# Shaping an antibody interface against a Shigella PfkB domain protein

The target is a PfkB domain-containing protein from Shigella dysenteriae, and the binder is an antibody Fv. Every structure and binding outcome here is computed rather than measured.

Target sequence: MLDIPEMRDALHFVLELTDIYMPSEGEVLLLSPHSTPERAIAGFLEEGVKEVIVKRGNQGASYYSANEQFHVESYPVEEVDPTGAGDCFGGAWIACRQLGFDVHRALQYANACGALAVTRRGPMEGTSRLAEIEAFIQRHDMSIQEAAQ

Starting design: VH: EVQLQESGPSLVKPSQTLSLTCSVTGDSILSKSLSWIRKFPGNKLEYMGYIFDYINIYYHPSLKSRISITRDTSKNQHYLQLSSVTTEDTATYYCANLLGTYWGEGTLVTVSA VL: DIVLTQSPATLSVTPGDSVSLSCRASQSVNNDLHWYQQKSHESPRLLIKYASKLESGIPSRFSGSGSGTDFTLSINSVETEDFGMYFCQQDHTDTATFGGGTKLEIK

Here is the predicted structure of the unmutated complex.
């Protein structure tokens, strides 16, 4: 990615209009002038982004806002094809929040949806079914790490 | 209208623990992450450390054995503790956001017998 | 630690003069170099971020340049309100460090 000052200025303007930013772990620094993820995330929130959700692959996912911070661990799965996992994560997040799930539950389901997506050849057609996500969570009986108090 | 305000004792005896509070008003994000900086006599500034979230806490290596940075997000407060102080810890102590755009007014702490 | 060496230590000028303050880093900090002003009995005030970006609300007579290890803060036509201490700071790593400062004083 080219680090061109004019491009950074344009991207900062877009971020000021963005309510939710969901970078992968490797993408956190791309839109930031900072060299550390912590300062980058702080910068996004201070510039007006309401929620930052970092997708960490096999390290889970982290959520940051003015009010809350959460982390959920990854589900241990055999990866077949990572294509579309991020889109499944993002779609599940939005759907769960629209259904009224709180942040922790929405993050749990989005993380599970992303994990399900990598276990299949090719992206899942359409949106992930809620029942399939719930069954996956129950089958794995995973301890989902609670956010810090 | 972001405001940061340091508070705590202005005089601490050698070997005691220095304890300071930074109170945050006007911005909920600053109740989550913050830095501590001190300025020694002679205008030398030292970055002491930061807390970003419940697991990402950084301490300057020279202070790591003596420093604790904590927070209480329900009170919008951050805390600095520095144990086993000597006269060399006499300084003005500041809290600031990670990006350095907001600073508290600073509080002078003198370490003296 | 990344050591930042500021020069000169003191700079005596008359209002209206233009000045340059130097900051050298012991290793590359890319553009993660920031400039602060601190007047007597005040907290530090961010002037320039990322070597060359003027912070909102800072007069345009302030400018910054440089990258890597050599950085300059320039003040075009110093005003009486500009006298005080100037510090560079890097946060390229978790161990952020400050320079020793340059005192800008009236001649």
């Amino acid at each position: 990615m080219l680090d061109i000052p004019e491009m950074r200025d344009a991207l900062h303007f877009v971020l000021e209009l963005t309510d939710i930013y969901m970078p992968s772990e490797g993408e956190v620094l791309l839109l930031s002038p900072h060299s550390t993820p912590e300062r980058a995330i702080a910068g996004f929130l201070e510039e007006g982004v309401k929620e930052v959700i970092v997708k960490r692959g096999n390290q889970g996912a982290s959520y940051y806002s003015a009010n809350e911070q959460f982390h959920v661990e990854s589900y241990p799965v055999e990866e077949v094809d990572p294509t579309g996992a991020g889109d499944c994560f993002g779609g599940a997040w939005i759907a769960c929040r629209q259904l009224g799930f709180d942040v922790h539950r929405a993050l749990q389901y989005a993380n599970a949806c992303g994990a399900l997506a990598v276990t299949r050849r090719g992206p899942m057609e359409g949106t992930s079914r809620l029942a399939e996500i719930e069954a996956f969570i129950q089958r794995h009986d995973m301890s989902i790490q609670e956010a810090a108090q | 209208e972001v405001q940061l305000q340091e508070s705590g004792p202005s005089l601490v005896k050698p070997s005691q623990t220095l304890s300071l509070t930074c109170s945050v008003t006007g911005d909920s994000i600053l109740s989550k992450s913050l830095s501590w900086i001190r300025k020694f006599p002679g205008n030398k500034l030292e970055y002491m450390g930061y807390i970003f979230d419940y697991i990402n806490i950084y301490y300057h290596p020279s202070l790591k054995s003596r420093i604790s940075i904590t927070r209480d997000t329900s009170k919008n407060q951050h805390y600095l503790q520095l144990s086993s102080v000597t006269t060399e810890d006499t300084a003005t102590y500041y809290c600031a956001n990670l990006l350095g755009t907001y600073w508290g007014e600073g509080t002078l702490v003198t370490v003296s017998a | 630690d990344i050591v930042l060496t500021q020069s000169p230590a003191t700079l005596s000028v008359t209002p209206g003069d233009s000045v340059s303050l130097s900051c050298r880093a012991s290793q590359s900090v890319n553009n993660d170099l920031h400039w602060y002003q601190q007047k007597s009995h005040e907290s530090p005030r961010l002037l320039i971020k990322y070597a060359s970006k003027l912070e909102s609300g800072i007069p345009s007579r302030f400018s910054g340049s440089g990258s890597g290890t050599d950085f300059t803060l320039s003040i075009n036509s110093v005003e009486t309100e500009d006298f005080g201490m100037y510090f560079c700071q890097q946060d390229h790593t978790d161990t952020a460090t400050f320079g020793g400062g340059t005192k800008l004083e009236i001649k």

Numbering runs sequentially along each chain. The Fv sits on a target helix spanning Glu38 to Glu46 and on neighboring loops and strands. Heavy Phe52 rests against target Glu38, Ile41 and Tyr64, while heavy Leu99 lies along the helix. Light Asp91 and heavy Tyr47 hold target Arg39. Heavy CDR-H1 reaches the target loop at Ala66 and Asn67, and the light chain covers target Pro33 to Ser35.

Each step is compared with the baseline, the best design so far.

## Step 1: Light Ala96 to Ser

Changing light Ala96 to Ser is predicted to leave binding about the same. Either side chain at this CDR-L3 position only grazes target Arg39. Heavy Leu98 and light Asp94 pick up contacts with that arginine, without evident benefit. The baseline stands.

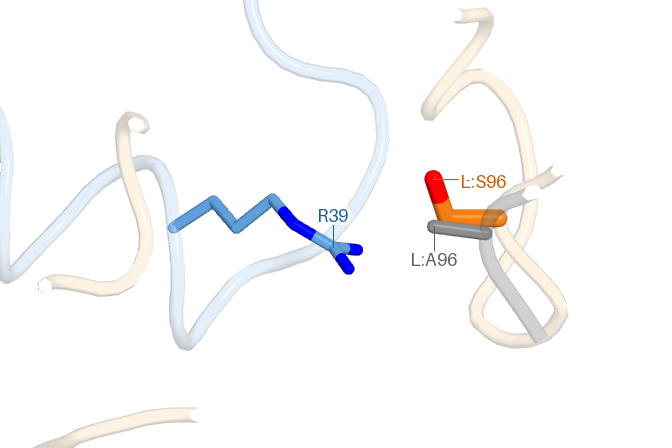
Light Ala96 to Ser beside target Arg39, with the old side chain gray, the new one orange and target residues blue. These views use one predicted model apiece and draw its polar contacts as dashes; the description keeps to bonds found in a majority of the models.

## Step 2: Heavy Phe52 to Ser, heavy Leu99 to Gln

With heavy Phe52 to Ser and heavy Leu99 to Gln, predicted affinity falls sharply. The variant cannot be placed reliably on the target. Serine gives up the CDR-H2 ring, and glutamine puts a polar group where CDR-H3 leucine lay against target His34, Arg39, Ala42 and Glu46. Lost hydrophobic packing is a likely cause, though neither change is isolated. Both are discarded.

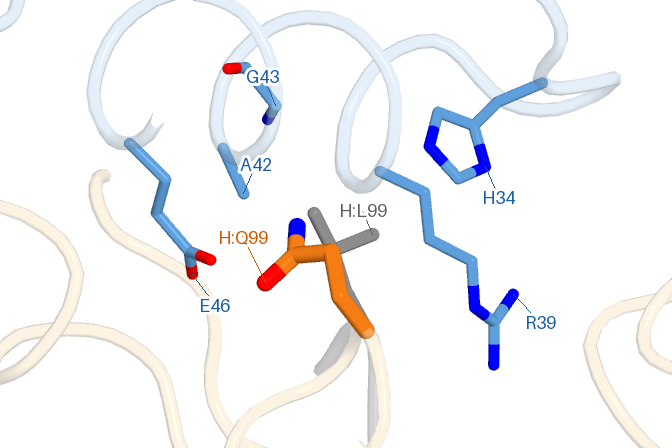
Heavy Leu99 to Gln, overlaid on the earlier pose, with target His34, Arg39, Ala42 and Glu46.

## Step 3: Heavy Tyr54 to Phe

The heavy Tyr54 to Phe variant shows roughly equal predicted affinity. The CDR-H2 tyrosine leans on target Ala148, near the chain's end, while phenylalanine finds no lasting contact. That peripheral touch seems to matter little, and tyrosine stays.

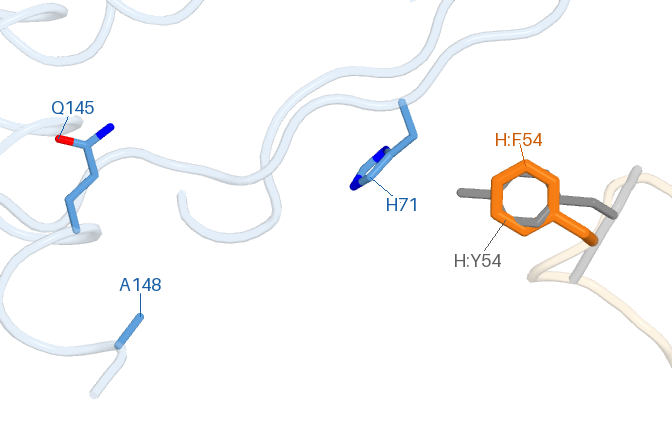
Heavy Tyr54 to Phe near target His71, Gln145 and Ala148.

## Step 4: Heavy Phe52 to Tyr

Changing heavy Phe52 to Tyr is predicted to weaken binding greatly. Phenylalanine nestles against target Glu38, Ile41 and Tyr64, with a backbone hydrogen bond to target Gln69; with tyrosine, no dependable pose emerges. The only addition is a hydroxyl, suggesting a snug site with no room or partner for it. Phe52 stays.

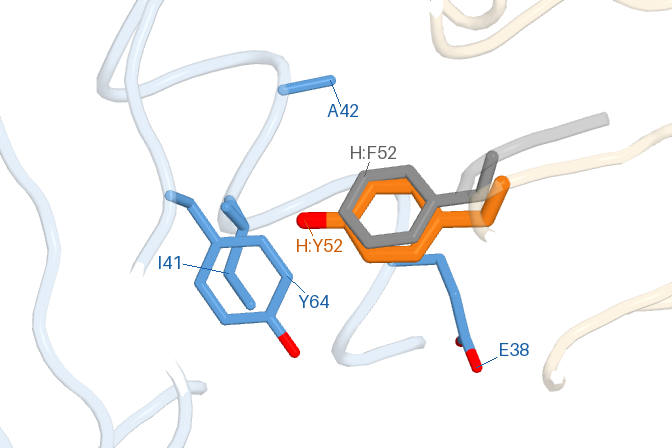
Heavy Phe52 to Tyr among target Glu38, Ile41, Ala42 and Tyr64.

## Step 5: Heavy Lys32 to Leu

With heavy Lys32 to Leu, predicted affinity rises. The CDR-H1 lysine touches only target Asn67, whereas leucine lies along target Asn67, Glu68 and Gln69. Light Thr93 also gains a backbone hydrogen bond to target Arg39. Even polar residues offer carbon surfaces, and a branched, uncharged side chain probably covers these better. This variant becomes the baseline.

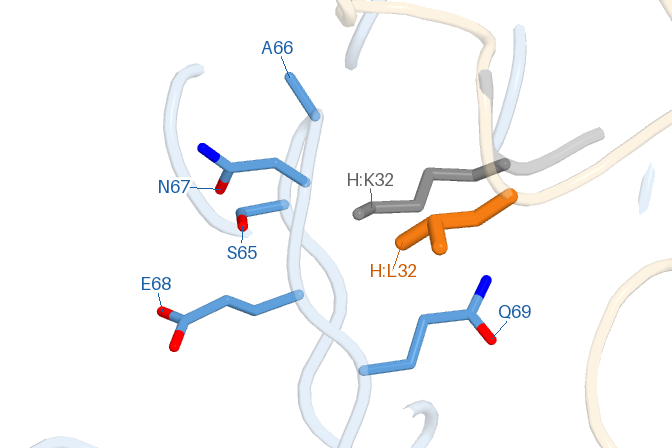
Heavy Lys32 to Leu along target Ser65 to Gln69.

## Step 6: Light Asp94 to Pro

Light Asp94 to Pro brings a predicted gain in affinity. The aspartate holds a negative charge near target Glu38. Proline removes it, settles against target Thr36 and makes a backbone hydrogen bond to target Arg39. Relief of repulsion, perhaps with a stiffer CDR-L3, is a plausible explanation. Pro94 carries forward.

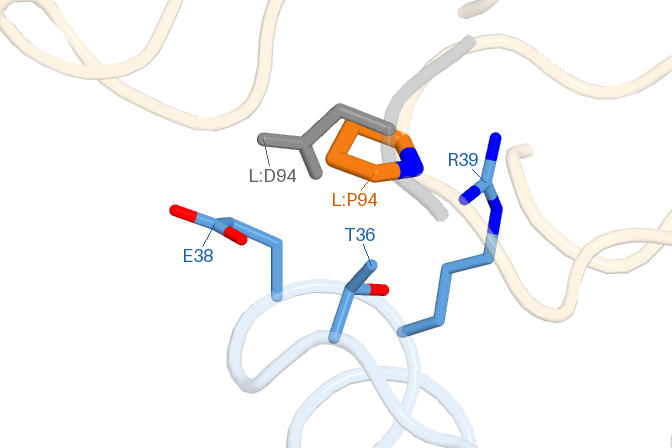
Light Asp94 to Pro beside target Thr36, Glu38 and Arg39.

## Step 7: Heavy Phe52 to Glu, light Tyr50 to Asp

Changing heavy Phe52 to Glu and light Tyr50 to Asp is predicted to weaken binding severely. No trustworthy pose remains. Glutamate would put negative charge beside target Glu38, and aspartate gives up the CDR-L2 ring that covers target Pro33 and His34 and hydrogen-bonds to the latter. Either could be costly, and neither is kept.

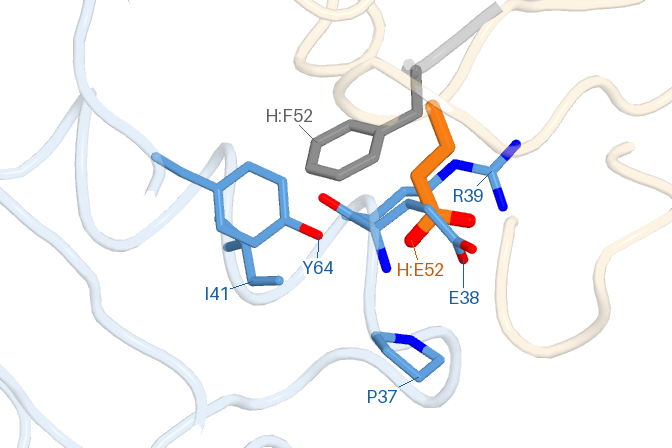
Heavy Phe52 to Glu, overlaid on the earlier pose, with target Glu38, Ile41 and Tyr64.

## Step 8: Heavy Phe52 to Leu, light Asp91 to Asn

With heavy Phe52 to Leu and light Asp91 to Asn, predicted affinity drops steeply. Again the placement is uncertain. Leucine is hydrophobic but lacks the flat ring, and neutral asparagine cannot keep the CDR-L3 salt bridge to target Arg39. Their effects cannot be separated, and the baseline holds.

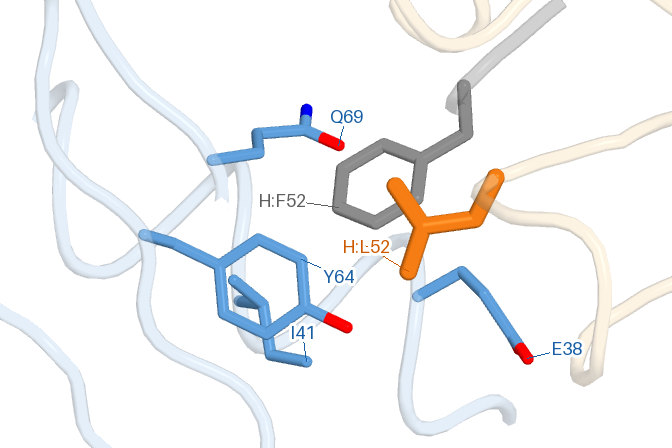
Heavy Phe52 to Leu with target Glu38, Ile41, Tyr64 and Gln69.

## Step 9: Heavy Ile29 to Pro, light His92 to Lys

Heavy Ile29 to Pro with light His92 to Lys yields a predicted affinity gain. In the baseline, isoleucine touches target Glu46 and Ala66; proline sits against target Leu45 and Glu46, and heavy Ser31 gains a hydrogen bond to the target Ala66 backbone. In CDR-L3, lysine loses histidine's hydrogen bond to target Ser35 and merely brushes Ser35 and Thr36. Proline may favorably shape CDR-H1, but neither change can be credited alone. Both join the baseline.

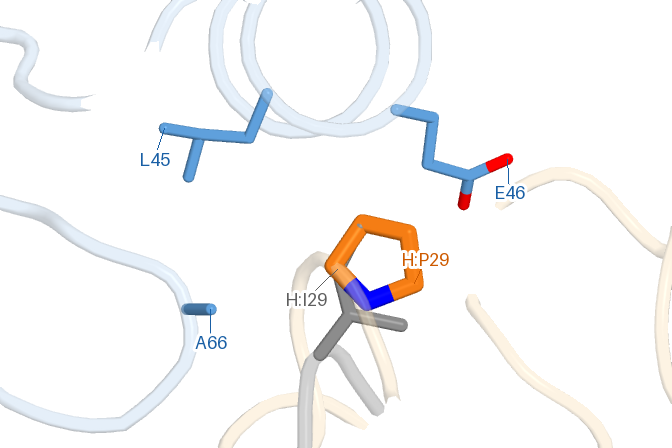
Heavy Ile29 to Pro near target Leu45, Glu46 and Ala66.

## Step 10: Heavy Ser31 to Lys, heavy Ile55 to Arg

Changing heavy Ser31 to Lys and heavy Ile55 to Arg is predicted to leave binding essentially level. Lys31 trades the hydrogen bond to target Ala66 for one to target Asn67. In CDR-H2, where isoleucine had no stable contact, Arg55 reaches target His71 but nears the positive target Arg56. Light Lys92 gains a backbone hydrogen bond to target Thr36 as light Pro94 loses its packing there. These exchanges may cancel, and the pair is set aside.

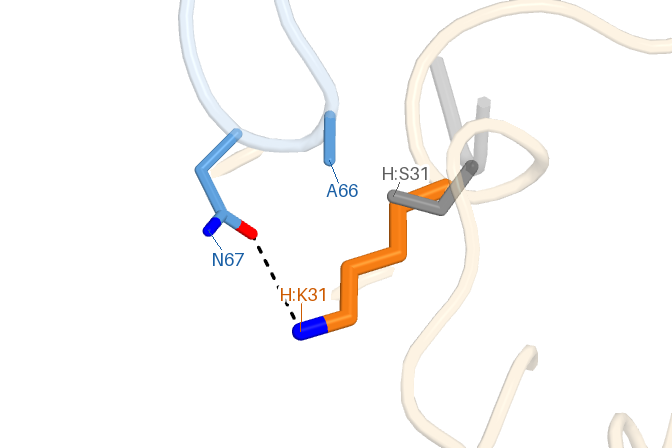
Heavy Ser31 to Lys beside target Ala66 and Asn67.

## Step 11: Heavy Leu30 to Asn, heavy Ser31 to Lys

With heavy Leu30 to Asn and heavy Ser31 to Lys, predicted affinity increases. Asn30 keeps leucine's contact with target Leu45 but loses that with target Ala42. Position 31 now bonds to target Ala66 backbone to backbone. Since lysine's side chain plays no part in that bond, a better seating of CDR-H1 may be responsible, though the contacts do not fully explain the gain. Both changes carry forward.

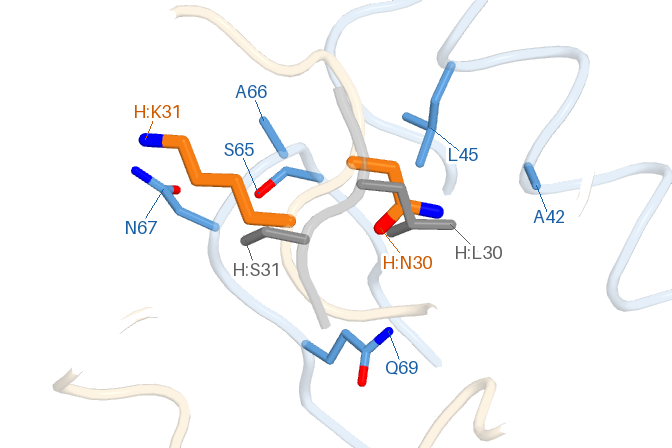
Heavy Leu30 to Asn and Ser31 to Lys near target Ala42, Leu45, Ala66 and Asn67.

## Step 12: Heavy Phe52 to Arg, heavy Asn97 to Thr

Heavy Phe52 to Arg with heavy Asn97 to Thr gives a large predicted affinity loss. Arginine forms a salt bridge with target Glu38, but leaves target Ile41 and Tyr64 and approaches the like-charged target Arg56. Threonine drops the CDR-H3 hydrogen bond to target Glu46, and heavy Lys31 loses its backbone bond. The new charge pair apparently cannot repay these combined losses, so the baseline remains.

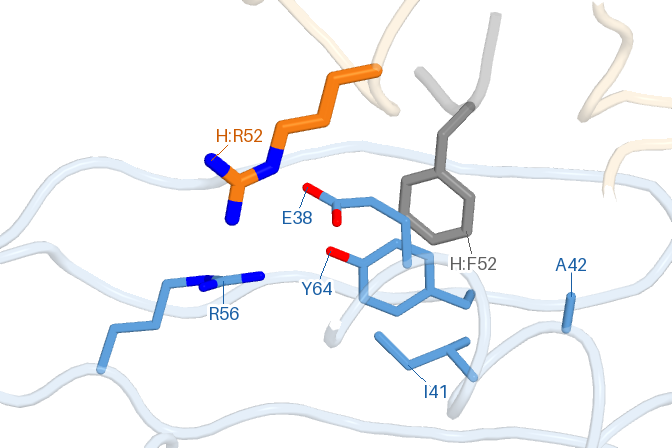
Heavy Phe52 to Arg among target Glu38, Ile41, Arg56 and Tyr64.

## Step 13: Heavy Ile55 to Arg

Changing heavy Ile55 to Arg alone is predicted to make little difference to binding. Isoleucine has no persistent partner, while arginine forms a salt bridge with target Glu73. At the interface's edge, competition from water probably makes such a pair worth little. Ile55 stays.

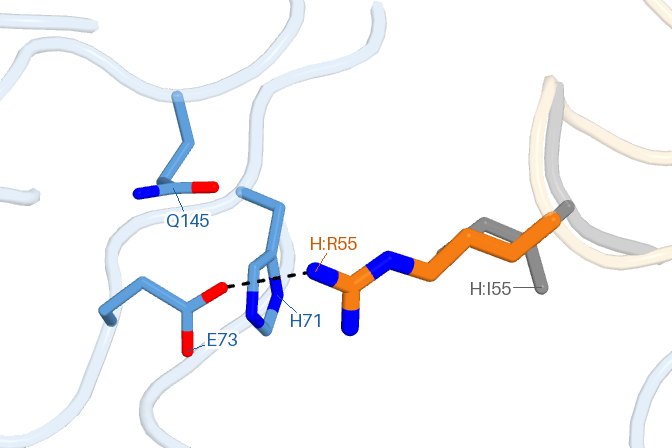
Heavy Ile55 to Arg near target His71, Glu73 and Gln145.

## Step 14: Heavy Ser33 to Thr, light Ala96 to Ser

With heavy Ser33 to Thr and light Ala96 to Ser, predicted affinity decreases greatly. The binder shifts: heavy position 33 moves from skimming target Gln69 to skimming target Ala42 and Glu46, while light position 96 still grazes target Arg39. Despite some new contacts, heavy Pro29, Asn30 and Lys31 lose their holds on target Glu46, Leu45 and Ala66. Threonine's extra methyl may unseat CDR-H1. Neither change is adopted.

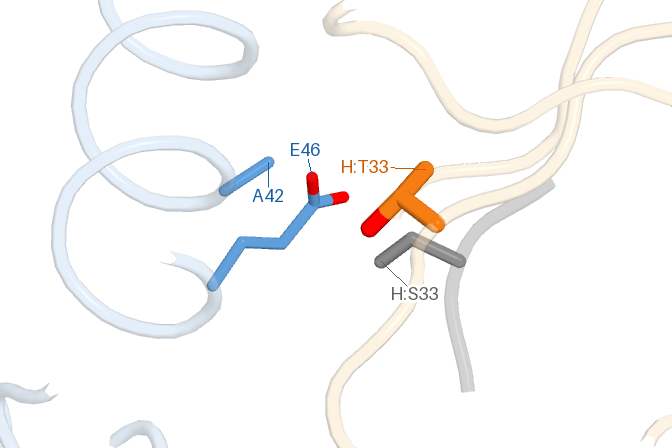
Heavy Ser33 to Thr near target Ala42 and Glu46, with the old binder overlaid on the new pose.

## Step 15: Light Ala96 to Ser

Light Ala96 to Ser alone leaves predicted affinity about level. Both residues again make only glancing contact with target Arg39. This points to heavy Thr33 as the likely cause of the previous step's loss. Ala96 stays.

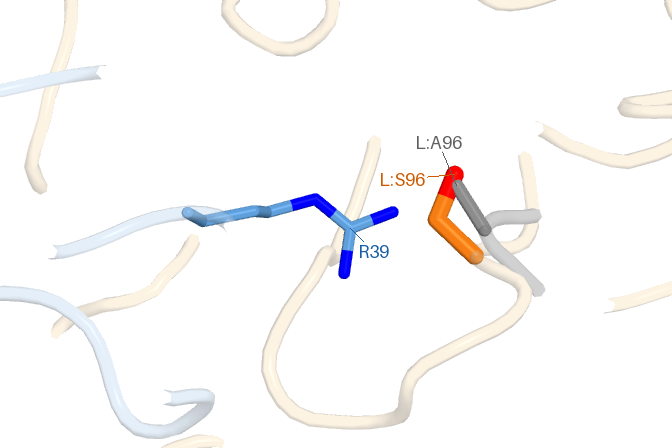
Light Ala96 to Ser next to target Arg39.

## The final design

The best design comes from step 11, with a confidently modelled interface and far better predicted binding than the start. It carries heavy Pro29, Asn30, Lys31 and Leu32, plus light Lys92 and Pro94.

Final design: VH: EVQLQESGPSLVKPSQTLSLTCSVTGDSPNKLSLSWIRKFPGNKLEYMGYIFDYINIYYHPSLKSRISITRDTSKNQHYLQLSSVTTEDTATYYCANLLGTYWGEGTLVTVSA VL: DIVLTQSPATLSVTPGDSVSLSCRASQSVNNDLHWYQQKSHESPRLLIKYASKLESGIPSRFSGSGSGTDFTLSINSVETEDFGMYFCQQDKTPTATFGGGTKLEIK

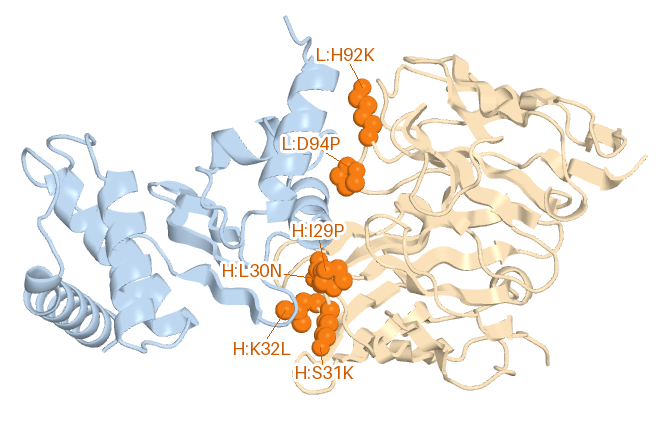
The final complex, with the target pale blue, the binder pale orange and changed side chains as orange spheres.

## What this target wants

The predictions favor phenylalanine at heavy 52, against target Glu38, Ile41 and Tyr64. Every variant replacing it fares far worse, although only tyrosine is tried alone. They also favor leucine at heavy 32, proline rather than an acid at light 94, and a CDR-H1 that lies against target Leu45 and bonds to the Ala66 backbone.

The best model retains light Asp91 on target Arg39, light Tyr50 on target Pro33 and His34, heavy Leu99 along the helix and heavy Asn97 on target Glu46. These are sensible to preserve, though each is changed only alongside Phe52.

The predictions argue against negative charge beside target Glu38 and, by inference, extra bulk at heavy 33. The changes tried at heavy 54, heavy 55 and light 96 offer little, even when one adds a salt bridge.